# Shaping a minibinder interface on an isoleucine patch protein

The target is an actinomycete protein of the isoleucine patch superfamily, annotated as a carbonic anhydrase or acetyltransferase; the sequence may represent a single domain. The site combines a helical stretch near its C-terminus with neighbouring strands and loops.

Target sequence: MPLFSFEGASPQVHPDAWIAPTATLIGDVTVEKGASVWYGAVIRADFGPIVIREGANVQDNSVIHSGGGTPTEVGKNVTVGHQCLVHDCTVGEQALIGNGSTVLDKSVIGPRSLVAAGATVTPGTEVPAETIAMGSPAKKFVPLTDSARLWVEHNAGIYQDLARRHRDGSEPV

Starting binder: RRKTAAERETERLWREMLRIVRRARRNGGKYTREFSQELFRVGREFVDEALNGSDSEQNKLDGVAALAAL

In silico complex, binder last:
Amino acid sequence: MPLFSFEGASPQVHPDAWIAPTATLIGDVTVEKGASVWYGAVIRADFGPIVIREGANVQDNSVIHSGGGTPTEVGKNVTVGHQCLVHDCTVGEQALIGNGSTVLDKSVIGPRSLVAAGATVTPGTEVPAETIAMGSPAKKFVPLTDSARLWVEHNAGIYQDLARRHRDGSEPV
Amino acid sequence: RRKTAAERETERLWREMLRIVRRARRNGGKYTREFSQELFRVGREFVDEALNGSDSEQNKLDGVAALAAL
């Protein structure tokens, strides 16, 4: 059972969301319809709330934390790739947080934007809508290319189907 | 400027990904196992060509974007 209360707050998971058996959710966490939290992910809301919006996916071994400065929001149909850190920030609808990247306090990732794999979005950074953000620290911003838009548009739907397949077709052995 | 062989191959792979997506849209936009497998297979080839075969800044950005999703 991967859900834990903390100081009277408990995770609220929509019945149509999927939480992997090895994911850990603690405290004031909301996971909305069709969202998924993958193996080894940790979502910990002990200083402030965390919301995982409809259809979003938080992939394997990623950490979502709310440190009390800003509620952490993962927007509708957002992808948080493998091994990411999302901390005290707002991720706009349909954005793609690339594998291994870090998104820090009071930053805002605009809708349908892409944070490149391994990038570090430092505190207070505003990434505009439909933008590729690159670097550590992320200082190179360019408009989405047509091919980047393809991934941004389709990745959430792919993971929504994959989450259903894991829920129905994966068992402990 | 004439396109290199690698740039032409990257464009071919991009057009192939577009065909895959268009086919899925004609089938009601469903994200089937077959759709995802085909898209990711071509996407991996696209990453290889975009990052390793081309000096184009555009193709490097496209490769970085695909790598973020794969």

The binder has three helices and 70 residues, and every residue numbered above 70 here belongs to the target. Helices 1 and 2 face the target's helical stretch around L150, W151, H154 and I158, while helix 3 reaches from W151 toward N99, M134 and K140. All structures and binding outcomes are computational estimates, and none has been measured.

## Helix 1 and the surface around T145 and S147

The first candidate, W14→F + A24→F, is expected to enhance affinity greatly. A24 has no steady target contact, whereas F24 reaches H154, plausibly covering its ring with aromatic surface. F14 keeps the tryptophan's contacts with D146 and S147 but leaves L150, and A68 loses its hydrogen bonds to N99. Both mutations are carried forward as the running best.

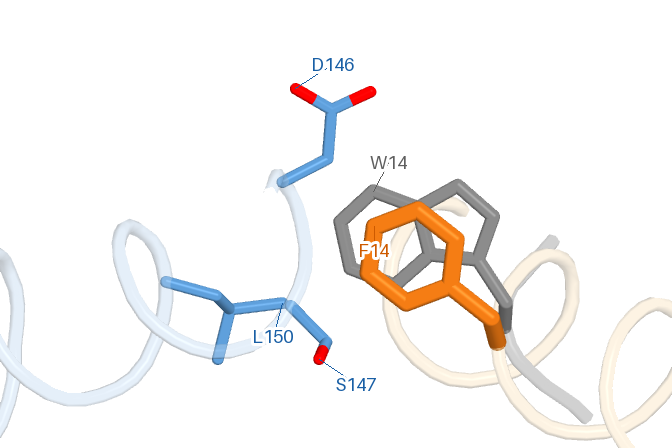
W14→F beside target D146, S147 and L150, with the old side chain gray, the new one orange and target residues blue. The close-ups each come from a single predicted structure, whose polar contacts are dashed; the text counts only contacts that most of the models share.

With S36→L + D62→E, the predicted effect is strongly negative. L36 still meets I158, and the longer acid still hydrogen-bonds to T145 and S147. Helix 3 gains contacts, but M17 leaves W151, F35 leaves I158 and R33 no longer rests against R165. The larger side chains may disturb how the first two helices sit.

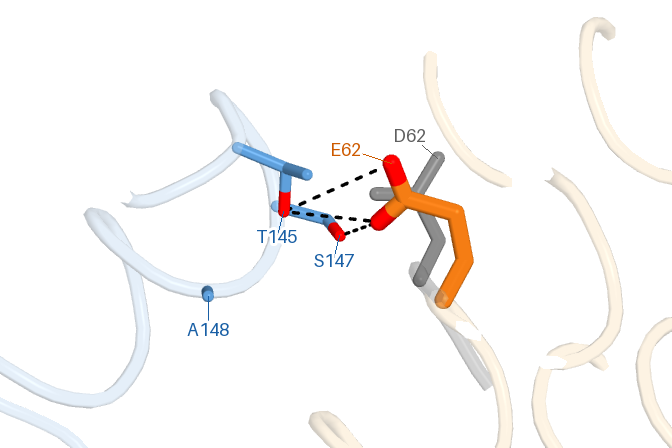
D62→E with target T145, S147 and A148.

E11→D + R25→K leaves predicted affinity about the same and is not retained. Both mutations preserve charge. Position 11 has no steady target contact in either form, and lysine gives up only the arginine's glancing contact with E153 and H154.

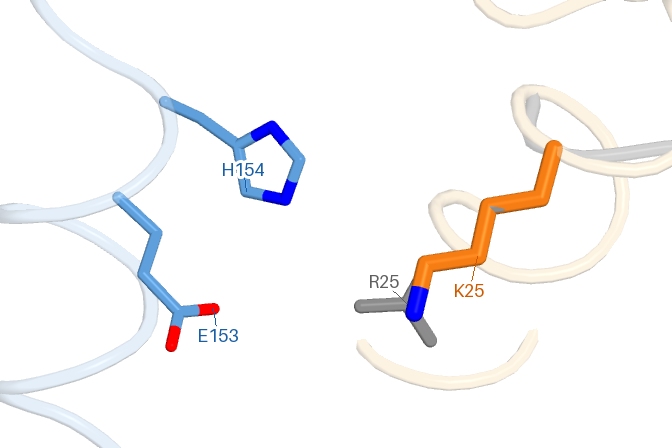
R25→K near target E153 and H154.

A65→M + L67→I is predicted to destabilize the complex. A65 fits against L114 and A148, whereas M65 only grazes N99 and A117 in a shifted pose. Position 67 trades a backbone hydrogen bond to N99 for contact with W151, and D62 loses its bond to T145. Methionine may be too long for the alanine's space, although the isoleucine could also contribute.

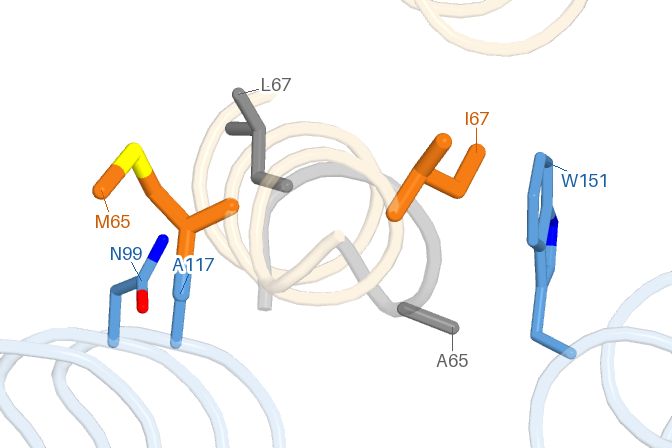
A65→M + L67→I with target N99, A117 and W151, the earlier binder overlaid on the candidate's pose.

The candidate R25→V + A65→E is less likely to bind, by the model. V25 makes no steady contact. E65 leaves L114, reaches I132 and hydrogen-bonds to T145, while the D62–T145 bond and the E57–K140 salt bridge disappear. This again suggests that a long side chain at position 65 gains contacts at its neighbours' expense.

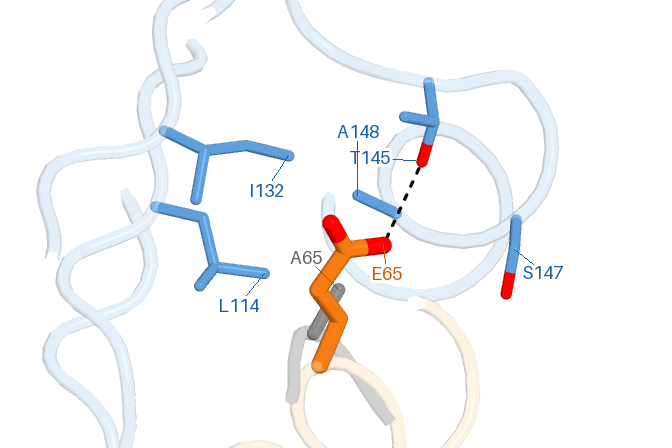
A65→E among target L114, I132, T145, S147 and A148.

For F14→W + R25→E, the predicted effect is roughly neutral, and the running best stands. Tryptophan recovers contact with L150, while E25 has no steady partner. Since restoring W14 appears to cost little, F24 is the likelier source of the first candidate's gain, though the accompanying mutation prevents a clean test.

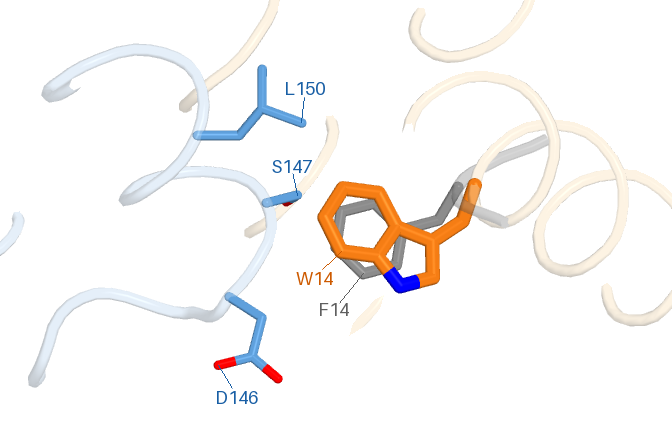
F14→W beside target D146, S147 and L150.

## The helical face from S147 to R165

Y31→F + L39→I is expected to reduce affinity sharply. In the running best, Y31 hydrogen-bonds to H154 and lies along G157, I158 and D161, while L39 covers L150 and W151. The candidate cannot be placed reliably, so its contacts are unknown. Loss of the tyrosine hydroxyl and β-branching within helix 2 are both possible causes.

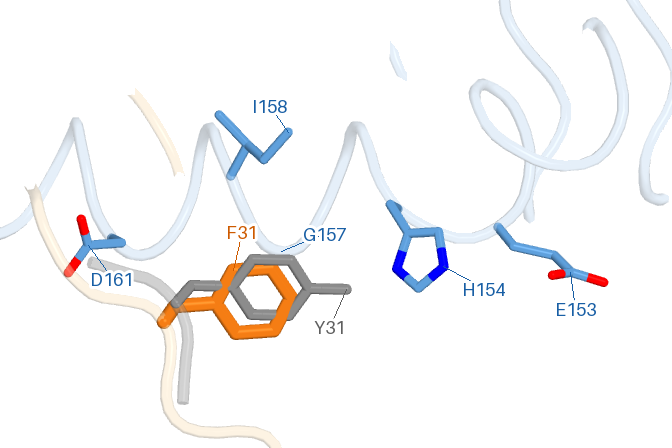
Y31→F with target E153, H154, G157, I158 and D161.

S36→T + D62→P is predicted to stabilize the complex and becomes the running best. Threonine keeps the contact with I158 and offers this nonpolar residue an extra methyl group. Proline only brushes S147, so the aspartate's hydrogen bonds to T145 and S147 appear dispensable. Elsewhere, M17 gains S147 and L150 and L61 gains T145, while V21 and L39 leave L150 and V64 leaves A116. Neither mutation can be credited alone.

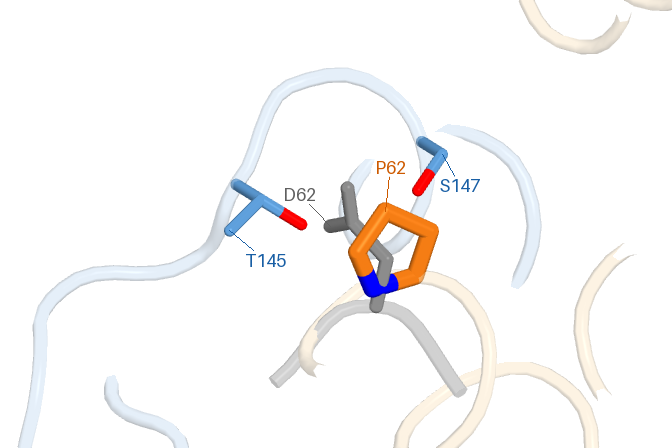
D62→P near target T145 and S147.

By the model, M17→L + T32→S is much less likely to bind. L17 retains S147 and L150 but loses the methionine's contact with W151, while position 32 grazes D161 in both forms. The longer, unbranched methionine may be needed to reach the indole ring.

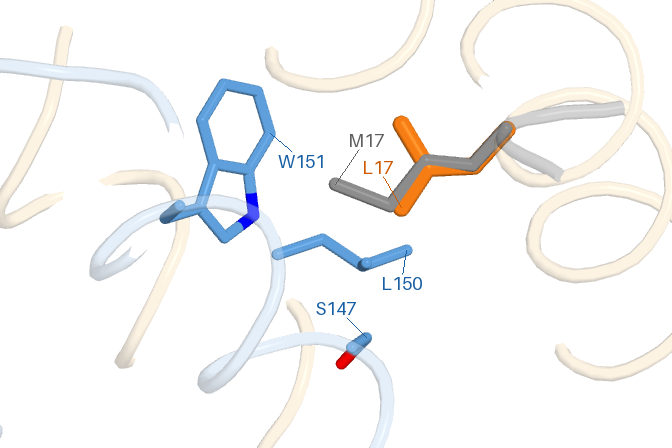
M17→L with target S147, L150 and W151.

M17→V + E57→K has a strongly negative predicted effect, and no dependable binding arrangement emerges. Valine is shorter still than leucine and probably cannot span the surface that M17 covers. Lysine, meanwhile, puts a positive charge where E57 forms a salt bridge with K140.

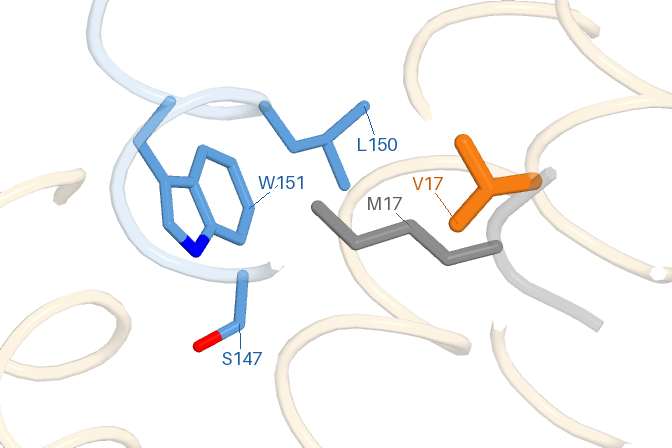
M17→V with target S147, L150 and W151.

A large reduction in affinity is expected from R33→D + F40→I. Aspartate would seem a better neighbour for R165 than the like-charged R33, yet the candidate's position on the target is uncertain. Removing the F40 ring, which bridges W151 and I158, may outweigh any electrostatic benefit.

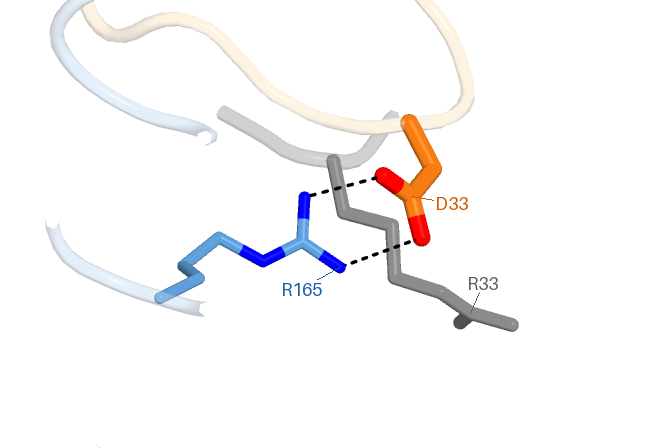
R33→D near target R165.

T32→R + F35→Y is predicted to destabilize the complex severely, leaving no trustworthy geometry. T32 only skims D161, and F35 makes a nonpolar contact with I158. Arginine could in principle pair with D161, but its bulk, or a tyrosine hydroxyl in hydrophobic surroundings, may be hard to accommodate.

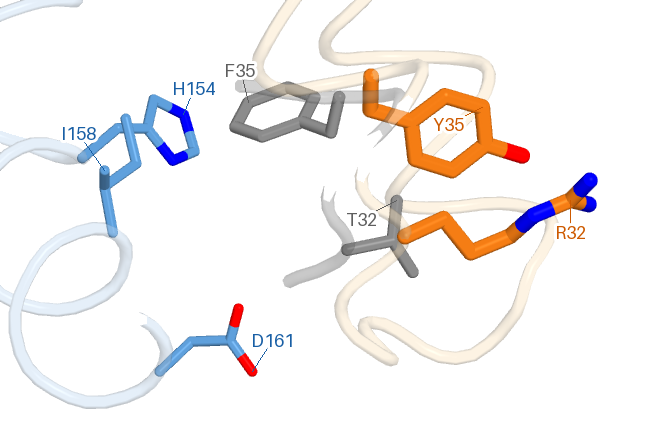
T32→R + F35→Y with target H154, I158 and D161, the candidate overlaid on the earlier design's pose.

## Helix 3 against the strands and loops

The candidate A66→I + A68→V is far less likely to bind, by the model. I66 stays on W151, and V68 exchanges L114 for L96, G98, N99 and A117, adding a backbone hydrogen bond to N99. However, F40 loses W151, L61 loses T145 and V64 loses M134. The bulkier, β-branched residues may lever these other contacts apart.

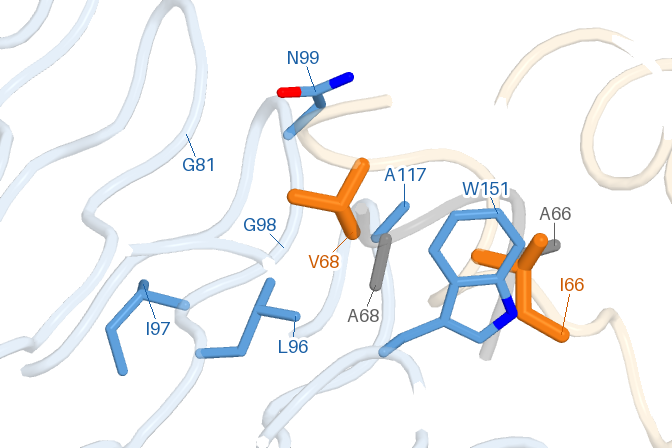
A66→I + A68→V with target residues including L96, G98, N99, A117 and W151.

For E57→I + V64→E, the predicted effect is large and negative, and the binder finds no reliable placement. Isoleucine cannot maintain the salt bridge to K140, and glutamate brings a charge to the nonpolar contact between V64 and M134. Either could account for the result.

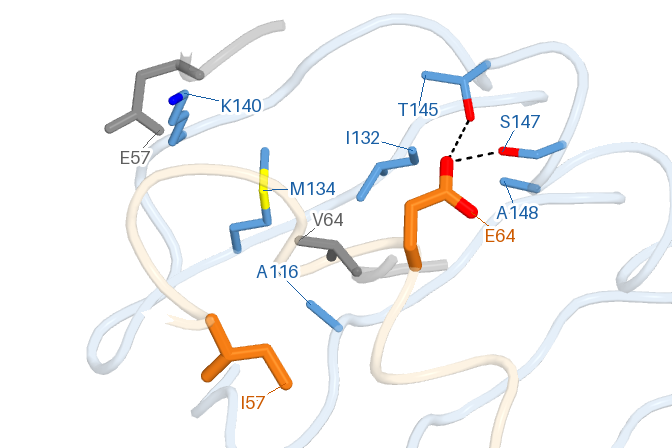
E57→I + V64→E with target residues including A116, I132, M134 and K140.

R33→P + L67→Q is expected to leave affinity essentially unchanged and is not carried forward. Proline replaces a like-charge approach to R165 with an uncharged contact. Q67 loses A117 but keeps the hydrogen bond to N99, which is made through the backbone. The two effects may be small, or they may cancel.

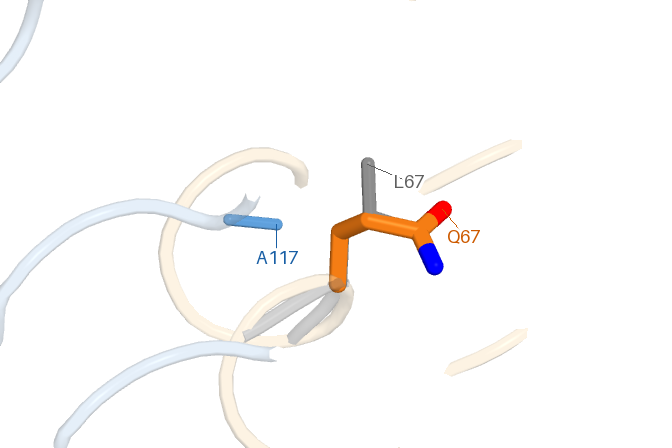
L67→Q beside target A117.

T36→W + A68→M is predicted to destabilize the complex greatly. The compact T36 and A68 sit against I158 and L114, respectively, and their replacements give no credible pose from which to read contacts. Crowding is a reasonable inference, consistent with the earlier candidates bearing L36 or V68.

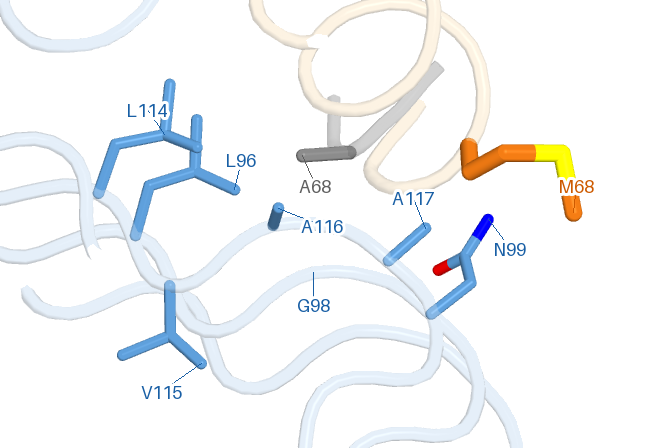
A68→M among target L96, G98, N99, L114, V115, A116 and A117.

## The interface as a whole

The best design carries W14→F + A24→F + S36→T + D62→P. By the model, it is far more likely to bind than the starting binder, and its interface is predicted with confidence.

Final binder: RRKTAAERETERLFREMLRIVRRFRRNGGKYTREFTQELFRVGREFVDEALNGSDSEQNKLPGVAALAAL

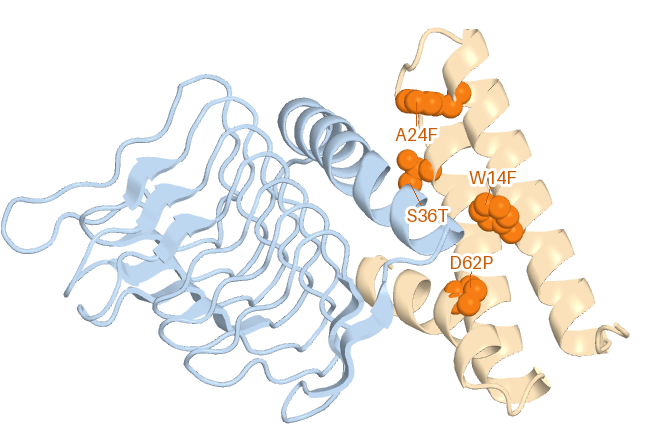
The final complex, with the target pale blue, the binder pale orange and side chains that differ from the start as orange spheres.

The predictions favor a binder that covers the target's helical face with hydrophobic and aromatic side chains: a flexible M17 reaching W151, F24 and a hydrogen-bonding Y31 at H154, and F35, L39 and F40 across the W151–I158 surface. Along helix 3, they favor an acid at position 57 opposite K140, nonpolar L61 and V64 against M134, and alanines at 65, 66 and 68. Threonine at 36 and proline at 62 are favored together, while positions 11, 25, 33 and 67 tolerate some substitutions.

The predictions disfavor added bulk at 36 or at those alanines, shorter branched residues at 17, altered aromatics at 31, 35 and 40, loss of the acid at 57 and a charge at 64. Because the mutations come in pairs, each preference at a single position remains an inference.